Side-chain replacements in a nanobody directed at Csm2

The target was the CRISPR system Cms protein Csm2 from Clostridia.

Target sequence: MPNVNIRALKNEILKEVKTAINPDKDKDGKVFSEVAKKTGHLLKESNVTVTQLRKVFTEVKRLSPEDENYKYKLKLLKAKMAYTSGRFPKLKDFQDIVDEALPIAEQNEKTLERFKDFFEAVVAYHKFFGGRE

Starting nanobody, numbered sequentially rather than by an antibody scheme: QVQLVESGGGLVQAGGSLRLSCAASGRTFFILRIAWFRRAPGKEREFVAAIRWFLGDTYYTDSVKGRFTISRDHAKNTVSLQMNSLRPEDTAVYYCAASLVGGVGAEAYLSWGQGTRVTVSA

This is the structural model for those sequences.
């Protein structure tokens, strides 16, 4: 079984996640796809479960650009990530990745929708790499 | 590659209901969204509803809000469109389509079913 350097993988993700969430800088989605795949892999190797990720699904689902309060709901997501990561320290790296993305996600409708797509793709890749329920 | 097969179309009276189903197979891990589109005779294909595969948030065109409900079943790899209070203007061929992780950036639905016909009589 190849050894995954989780710290190096996290650093690669953090360098690029802001670009991945910005459709104007990543028009064809290549950075998005690569970063989502790396993040799903990191979560699998960190032994994060789908059930643990699901604890924040409601907060991510509720984000909508048509909601005048969506920036407030992004703060609620930030708080939920911190609470969940306090209960499940395995999620600390994911919290850091999400925290890096949030300033971009709040900028406009396109970045918010790309952020929701990113979360969806990360869950998909986590399952692809064999992540547990 | 994701393959999609629609079912559940038919003839129904105005005010009635139908439930369409979209069965997904193949590389379903890569589905971001499944959407329903429709094409009425002589018109271009139009968006009806979509659902994100894991998050489950939903989107509807204005003319179907409150009447149509989209849902997904991960165990069966299916998406359903419950269509209530049907009107003659809902008459169309309904297509299900999938947006995939590899297609992000284009906002394209890259996989399409063959369609199922819905006819709503006055």
């Amino acid at each position: 079984m190849p050894n995954v350097n989780i710290r190096a993988l996290k650093n690669e993700i953090l360098k690029e996640v802001k670009t991945a969430i910005n459709p104007d800088k990543d028009k064809d989605g290549k950075v998005f796809s690569e970063v989502a795949k790396k993040t799903g892999h990191l979560l699998k190797e960190s032994n994060v479960t789908v059930t643990q990720l699901r604890k924040v699904f409601t907060e991510v689902k509720r984000l909508s650009p048509e909601d005048e309060n969506y920036k407030y709901k992004l703060k609620l997501l930030k708080a939920k990530m911190a609470y969940t990561s306090g209960r499940f320290p395995k999620l600390k790296d994911f919290q850091d990745i999400v925290d890096e993305a949030l300033p971009i996600a709040e900028q406009n409708e396109k970045t918010l929708e790309r952020f929701k797509d990113f979360f969806e793709a990360v869950v998909a890749y986590h399952k692809f790499f064999g992540g547990r329920e | 590659q994701v393959q999609l097969v629609e079912s559940g179309g038919g003839l129904v009276q105005a005010g009635g209901s139908l439930r369409l189903s979209c069965a997904a197979s193949g590389r379903t891990f890569f589905i971001l969204r499944i959407a329903w589109f429709r094409r009425a005779p002589g018109k271009e294909r139009e968006f009806v509803a979509a659902i994100r595969w894991f998050l489950g948030d939903t989107y509807y065109t204005d003319s179907v809000k409150g009447r149509f409900t989209i849902s997904r079943d991960h165990a069966k790899n299916t998406v359903s469109l419950q269509m209530n209070s049907l009107r003659p203007e809902d008459t169309a061929v309904y297509y299900c389509a999938a947006s995939l992780v590899g297609g992000v950036g284009a906002e394209a639905y890259l996989s399409w079913g063959q369609g199922t016909r819905v006819t709503v009589s006055a």

All structures and binding effects described here were computed, not measured.

The first design combined Val104Ile and Gly105Glu in CDR3 and ranked worse than the starting nanobody, which remained the template, the best design so far. Val104 had rested against target Phe32 and Arg114, whereas neither new residue held a contact, and binder Val101 lost its backbone hydrogen bond to target Ser33. The loop may have been displaced.

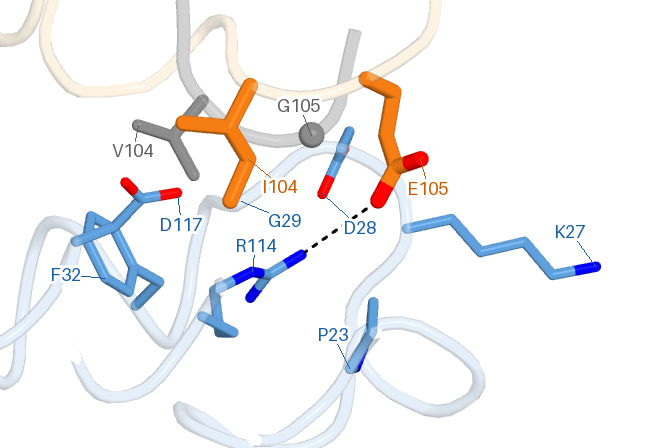
Val104Ile and Gly105Glu near target Asp28, Phe32 and Arg114, with old side chains gray, new ones orange and target residues blue. Dashes in these pictures mark polar contacts in a single prediction; the text goes by what most predictions agree on, which may be fewer bonds.

Ile31Phe in CDR1, with Phe54Ala and Leu55Tyr in CDR2, was strongly disfavored by the calculation. In the template, Phe54 covered target Val123 and Ala124, and Leu55 lay against target Phe57, Val60 and Phe119, while Ile31 was peripheral. Disruption of this nonpolar packing was a plausible cause, but no reliable complex emerged to confirm it.

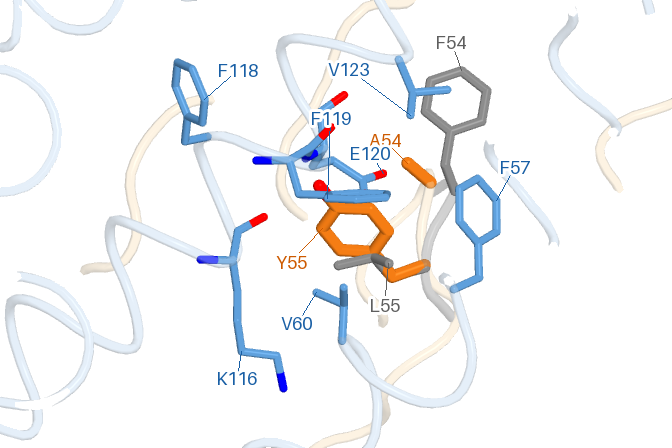
Leu55Tyr and Phe54Ala overlaid on the template pose, near target Phe57, Val60 and Val123.

Pairing Ile31Leu with Arg52Tyr in CDR2 gave a design that ranked far worse. Arg52 had formed salt bridges with target Glu113 and Asp117, which a neutral tyrosine cannot reproduce. That loss probably mattered, although the variant could not be placed with confidence.

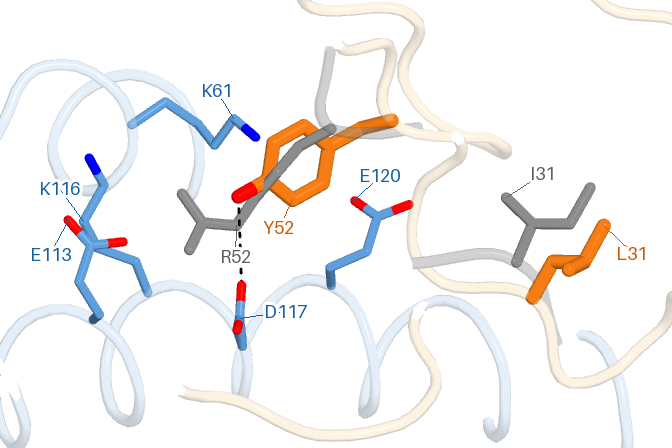
Arg52Tyr and Ile31Leu near target Glu113, Asp117 and Glu120.

The single CDR3 replacement Ala106Trp was expected to enhance affinity and entered the template. Alanine had grazed target Lys27, and tryptophan only brushed target Glu113. Such marginal contacts did not explain the gain.

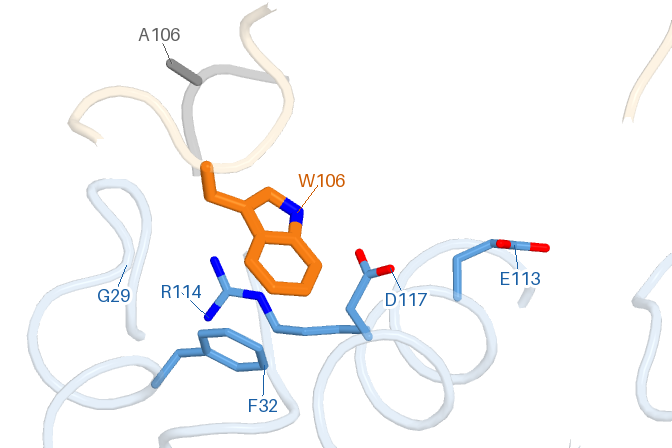
Ala106Trp near target Glu113 and Arg114.

Phe54Leu, together with Gly102Phe in CDR3, ranked better, and both were carried forward. Leu54 kept the backbone hydrogen bond to target Glu120 and the contact with Val123, but exchanged target Ala124 and Lys127 for Phe57. Binder Phe29 gained packing against Lys127, while binder Leu55 shifted from Phe57 toward Glu120. Phe102 only skimmed target Ser33 and Tyr125. Rearranged packing may have helped, but neither replacement was tested alone.

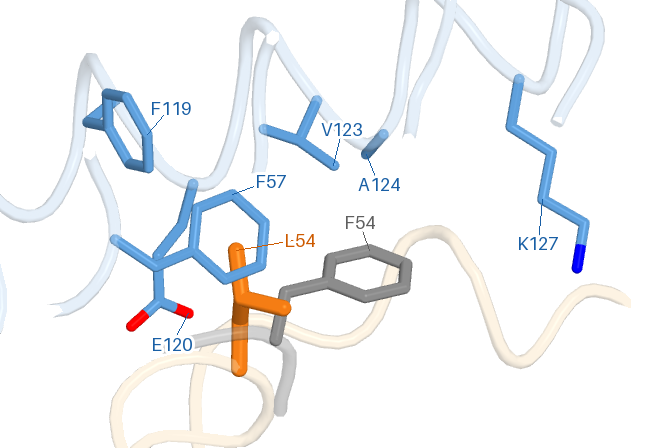
Phe54Leu near target Phe57, Glu120 and Val123.

A design bearing Leu32Phe and Arg33Lys in CDR1 and Val101Ile in CDR3 ranked far worse. Lysine preserved the salt bridge to target Asp117, but the new phenylalanine lost leucine's packing on that residue. Ile101 gave up valine's contacts with target Ala121 and Tyr125, suggesting that even conservative replacements could together spoil a close fit.

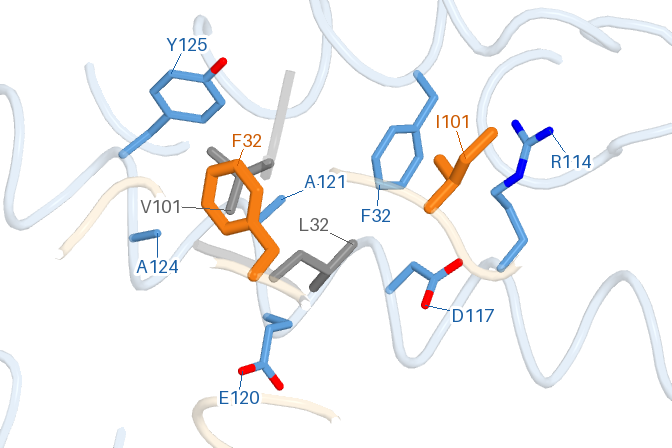
Val101Ile and Leu32Phe, with the template overlaid on the new pose, near target Asp117, Ala121 and Tyr125.

Leu32Ile with Ile34Met, both in CDR1, was disfavored. Ile32 retained contact with target Glu120 but not Asp117. Position 34 held no lasting contact with the target before or after, so any effect there was presumably indirect.

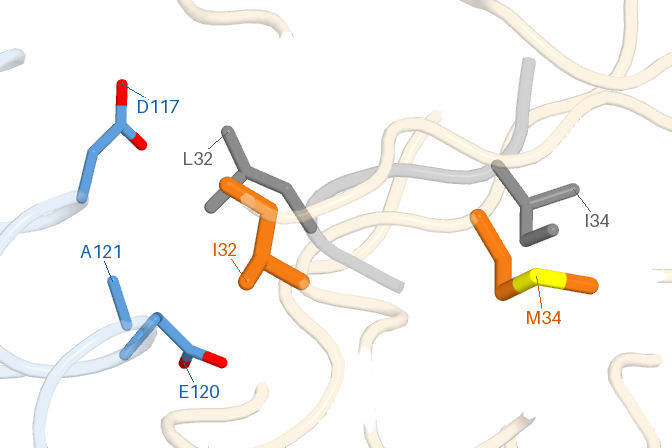
Leu32Ile and Ile34Met near target Asp117 and Glu120.

The combination of Leu32Asn, Arg33His and, in CDR2, Asp57Tyr was expected to reduce affinity greatly. It removed leucine's packing and the charges that had linked Arg33 to target Asp117 and Asp57 to target Lys116. Poorer charge complementarity was a likely reason, though no dependable binding geometry was obtained.

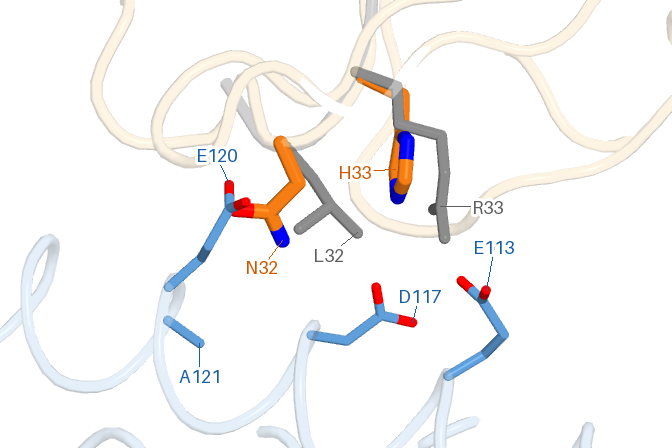
Leu32Asn and Arg33His overlaid on the template pose, near target Glu113 and Asp117.

With Leu32His, Val101His and Phe102Asn, the nanobody ranked worse. His32 gained a hydrogen bond to target Asp117, but His101 lay against target Glu120, Ala121 and Ala124 without valine's contact with Tyr125. Binder Leu54 also lost its backbone hydrogen bond to Glu120. The new polar contact apparently did not repay these losses.

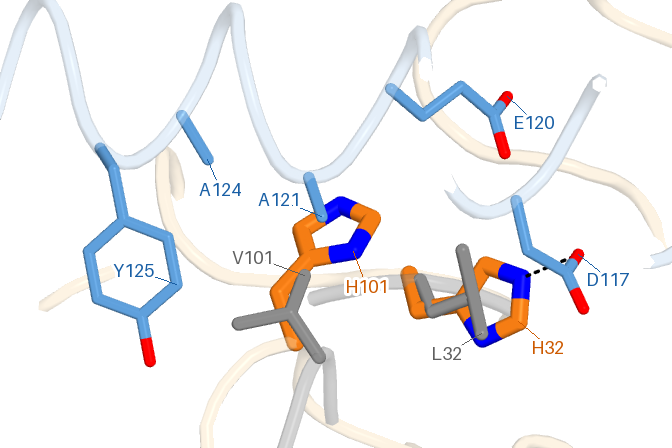
Val101His and Leu32His near target Asp117, Ala121 and Tyr125.

Leu32Lys, accompanied by Gly103Leu in CDR3, was disfavored by the calculation. Lys32 formed a salt bridge with target Asp117, but binder Arg33 lost its own, so one ion pair seemed merely to displace another. The bond from binder Leu54 to target Glu120 and the packing of binder Val101 on target Tyr125 also disappeared. Position 103 stayed clear of the target.

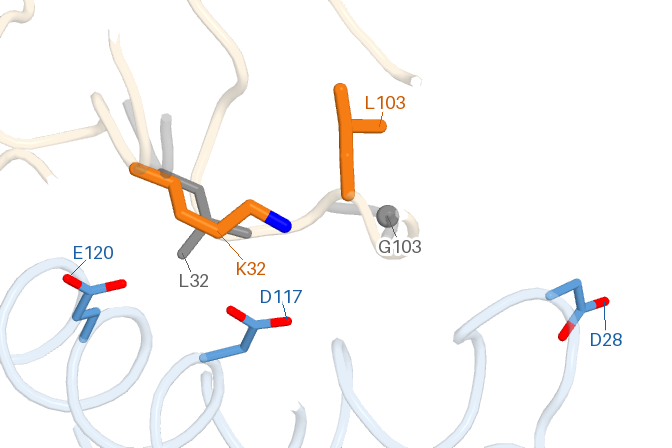
Leu32Lys and Gly103Leu with target Asp28, Asp117 and Glu120.

Leu32Ile alone ranked about level with the template and was not adopted. Like leucine, isoleucine packed against target Asp117 and Glu120, and it also reached target Phe32. This tolerance suggested that the earlier penalty arose from Ile34Met or from the pairing.

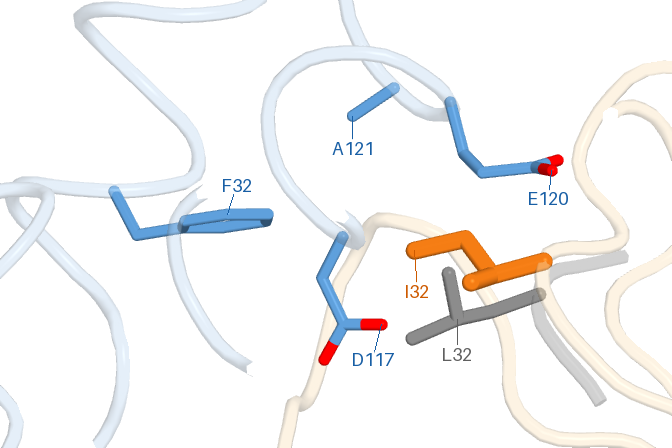
Leu32Ile near target Phe32, Asp117 and Glu120.

Leu55Trp left predicted affinity essentially unchanged, and leucine was retained. The indole added contacts with target Phe57 and Phe119 and a hydrogen bond to the backbone of target Lys116. Binder Leu32 and Arg52 lost some packing, however, which may have canceled the benefit of the larger ring.

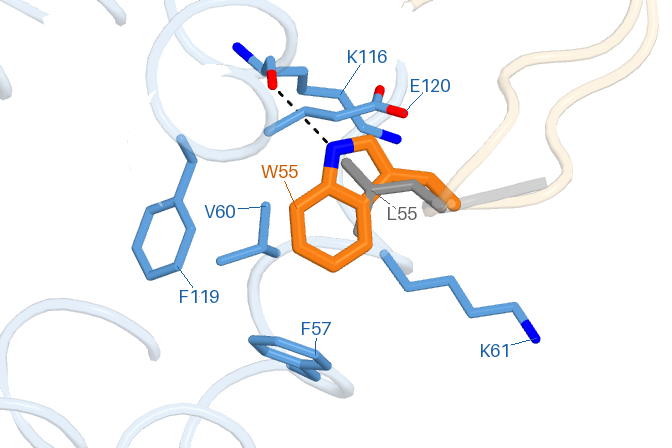
Leu55Trp near target Phe57, Lys116 and Phe119.

Trp53Arg in CDR2, with Ser99Gln and Gly105Arg in CDR3, was favored, and this design became the template. Arg53, like the tryptophan, only grazed target Glu120; Arg105 newly brushed target Asp28; and position 99 remained out of contact. Positive charge near these acidic residues may have helped, but neither arginine formed a salt bridge, and the contacts left the gain largely unexplained.

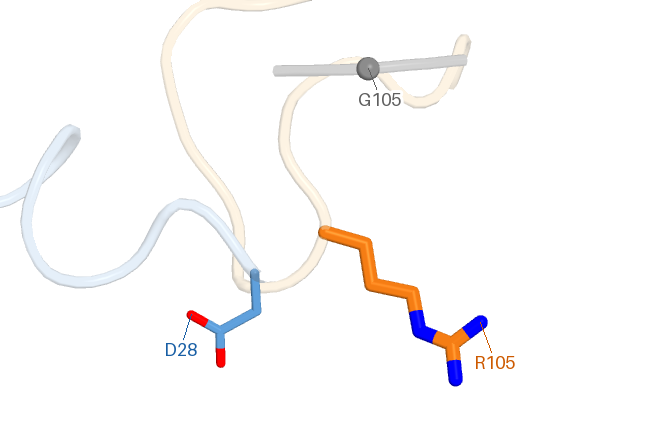
Gly105Arg near target Asp28, with the previous template overlaid on the new pose.

Leu54Phe and Trp106Ala, which restored two starting residues, ranked worse. Phe54 regained target Ala124 and Lys127, yet binder Arg33 lost a salt bridge to target Glu113, and binder Leu55 lost packing on target Glu120. Neither residue at 106 held a contact. The result supported keeping Leu54 and Trp106 without separating their contributions.

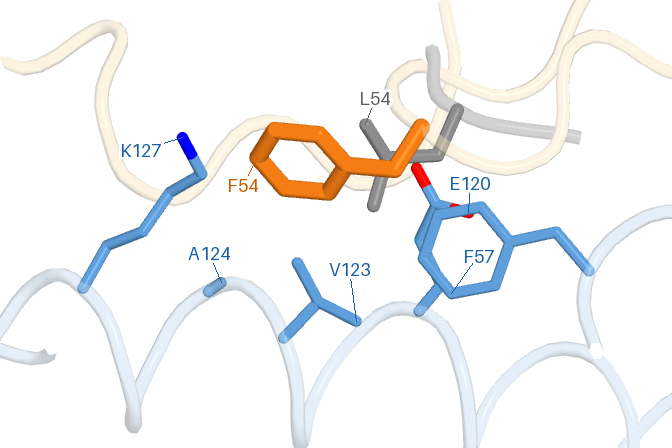
Leu54Phe near target Val123, Ala124 and Lys127.

On its own, Val101Lys was expected to reduce affinity sharply. Valine had packed against target Ala121 and Tyr125 while its backbone bonded to target Ser33. Lysine touched Ala121 and Ala124 but lost the other interactions, probably because a long, charged side chain suited this largely nonpolar site poorly.

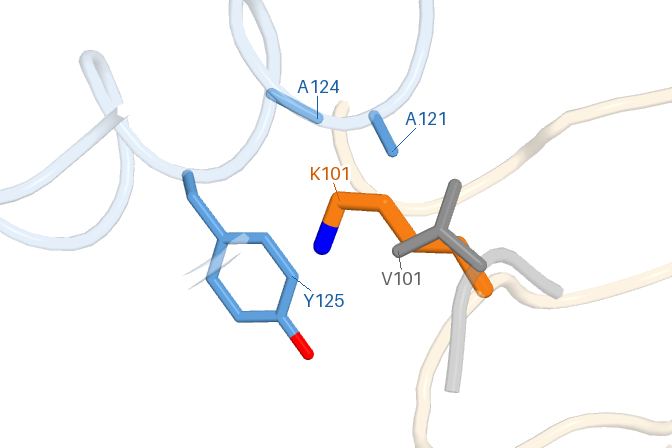
Val101Lys near target Ala121, Ala124 and Tyr125.

Leu32Phe combined with Arg52Gln was strongly disfavored, and no trustworthy pose was found. Glutamine could not replace arginine's salt bridges to target Glu113 and Asp117. Leu32Phe had also appeared in another heavily penalized design, so either replacement could have contributed.

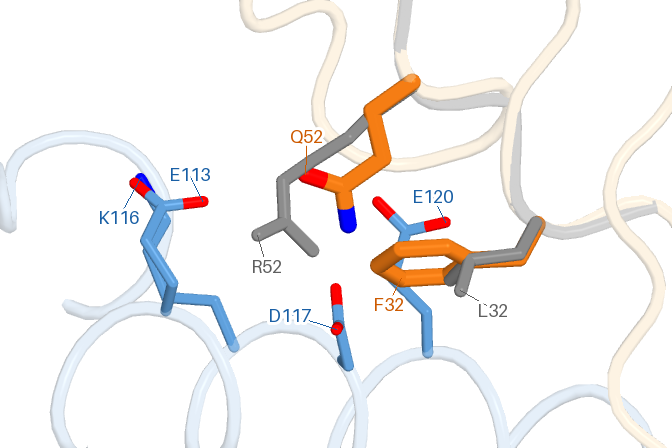
Arg52Gln and Leu32Phe overlaid on the template pose, near target Glu113, Asp117 and Glu120.

The best design overall carried Trp53Arg, Phe54Leu, Ser99Gln, Gly102Phe, Gly105Arg and Ala106Trp. It ranked far better than the starting nanobody, and its interface was predicted with confidence.

Final sequence: QVQLVESGGGLVQAGGSLRLSCAASGRTFFILRIAWFRRAPGKEREFVAAIRRLLGDTYYTDSVKGRFTISRDHAKNTVSLQMNSLRPEDTAVYYCAAQLVFGVRWEAYLSWGQGTRVTVSA

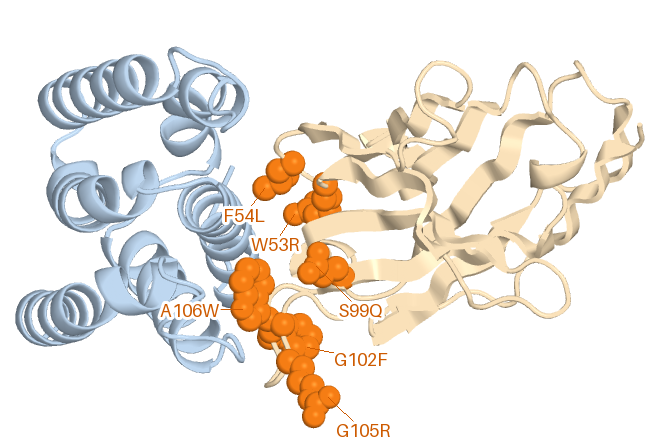
The final complex, with the target pale blue, the binder pale orange and side chains differing from the start as orange spheres.

The predictions favored a binder that matched both the charged and nonpolar parts of the target's helical surface from Glu113 to Phe128. At the charged end, binder Arg33 and Arg52 paired with target Glu113 and Asp117, binder Asp57 with target Lys116, and binder Tyr59 hydrogen-bonded to Glu113. Leucines at binder positions 54 and 55 supplied packing and backbone hydrogen bonds to target Glu120, with tryptophan tolerated at 55. At the other end, the binder's compact Val101 met target Ala121 and Tyr125, and its aromatic Phe29 and Phe30 covered target Tyr125, Lys127 and Phe128. Binder position 32 was best served by leucine or isoleucine.

The calculations disfavored lysine at 101 and every design that replaced Arg33 or Arg52 or put an aromatic or polar residue at 32, although these latter changes always came with others. They favored preserving the central salt bridges and aliphatic packing while varying the margins, where the improved designs carried new aromatic residues or arginines.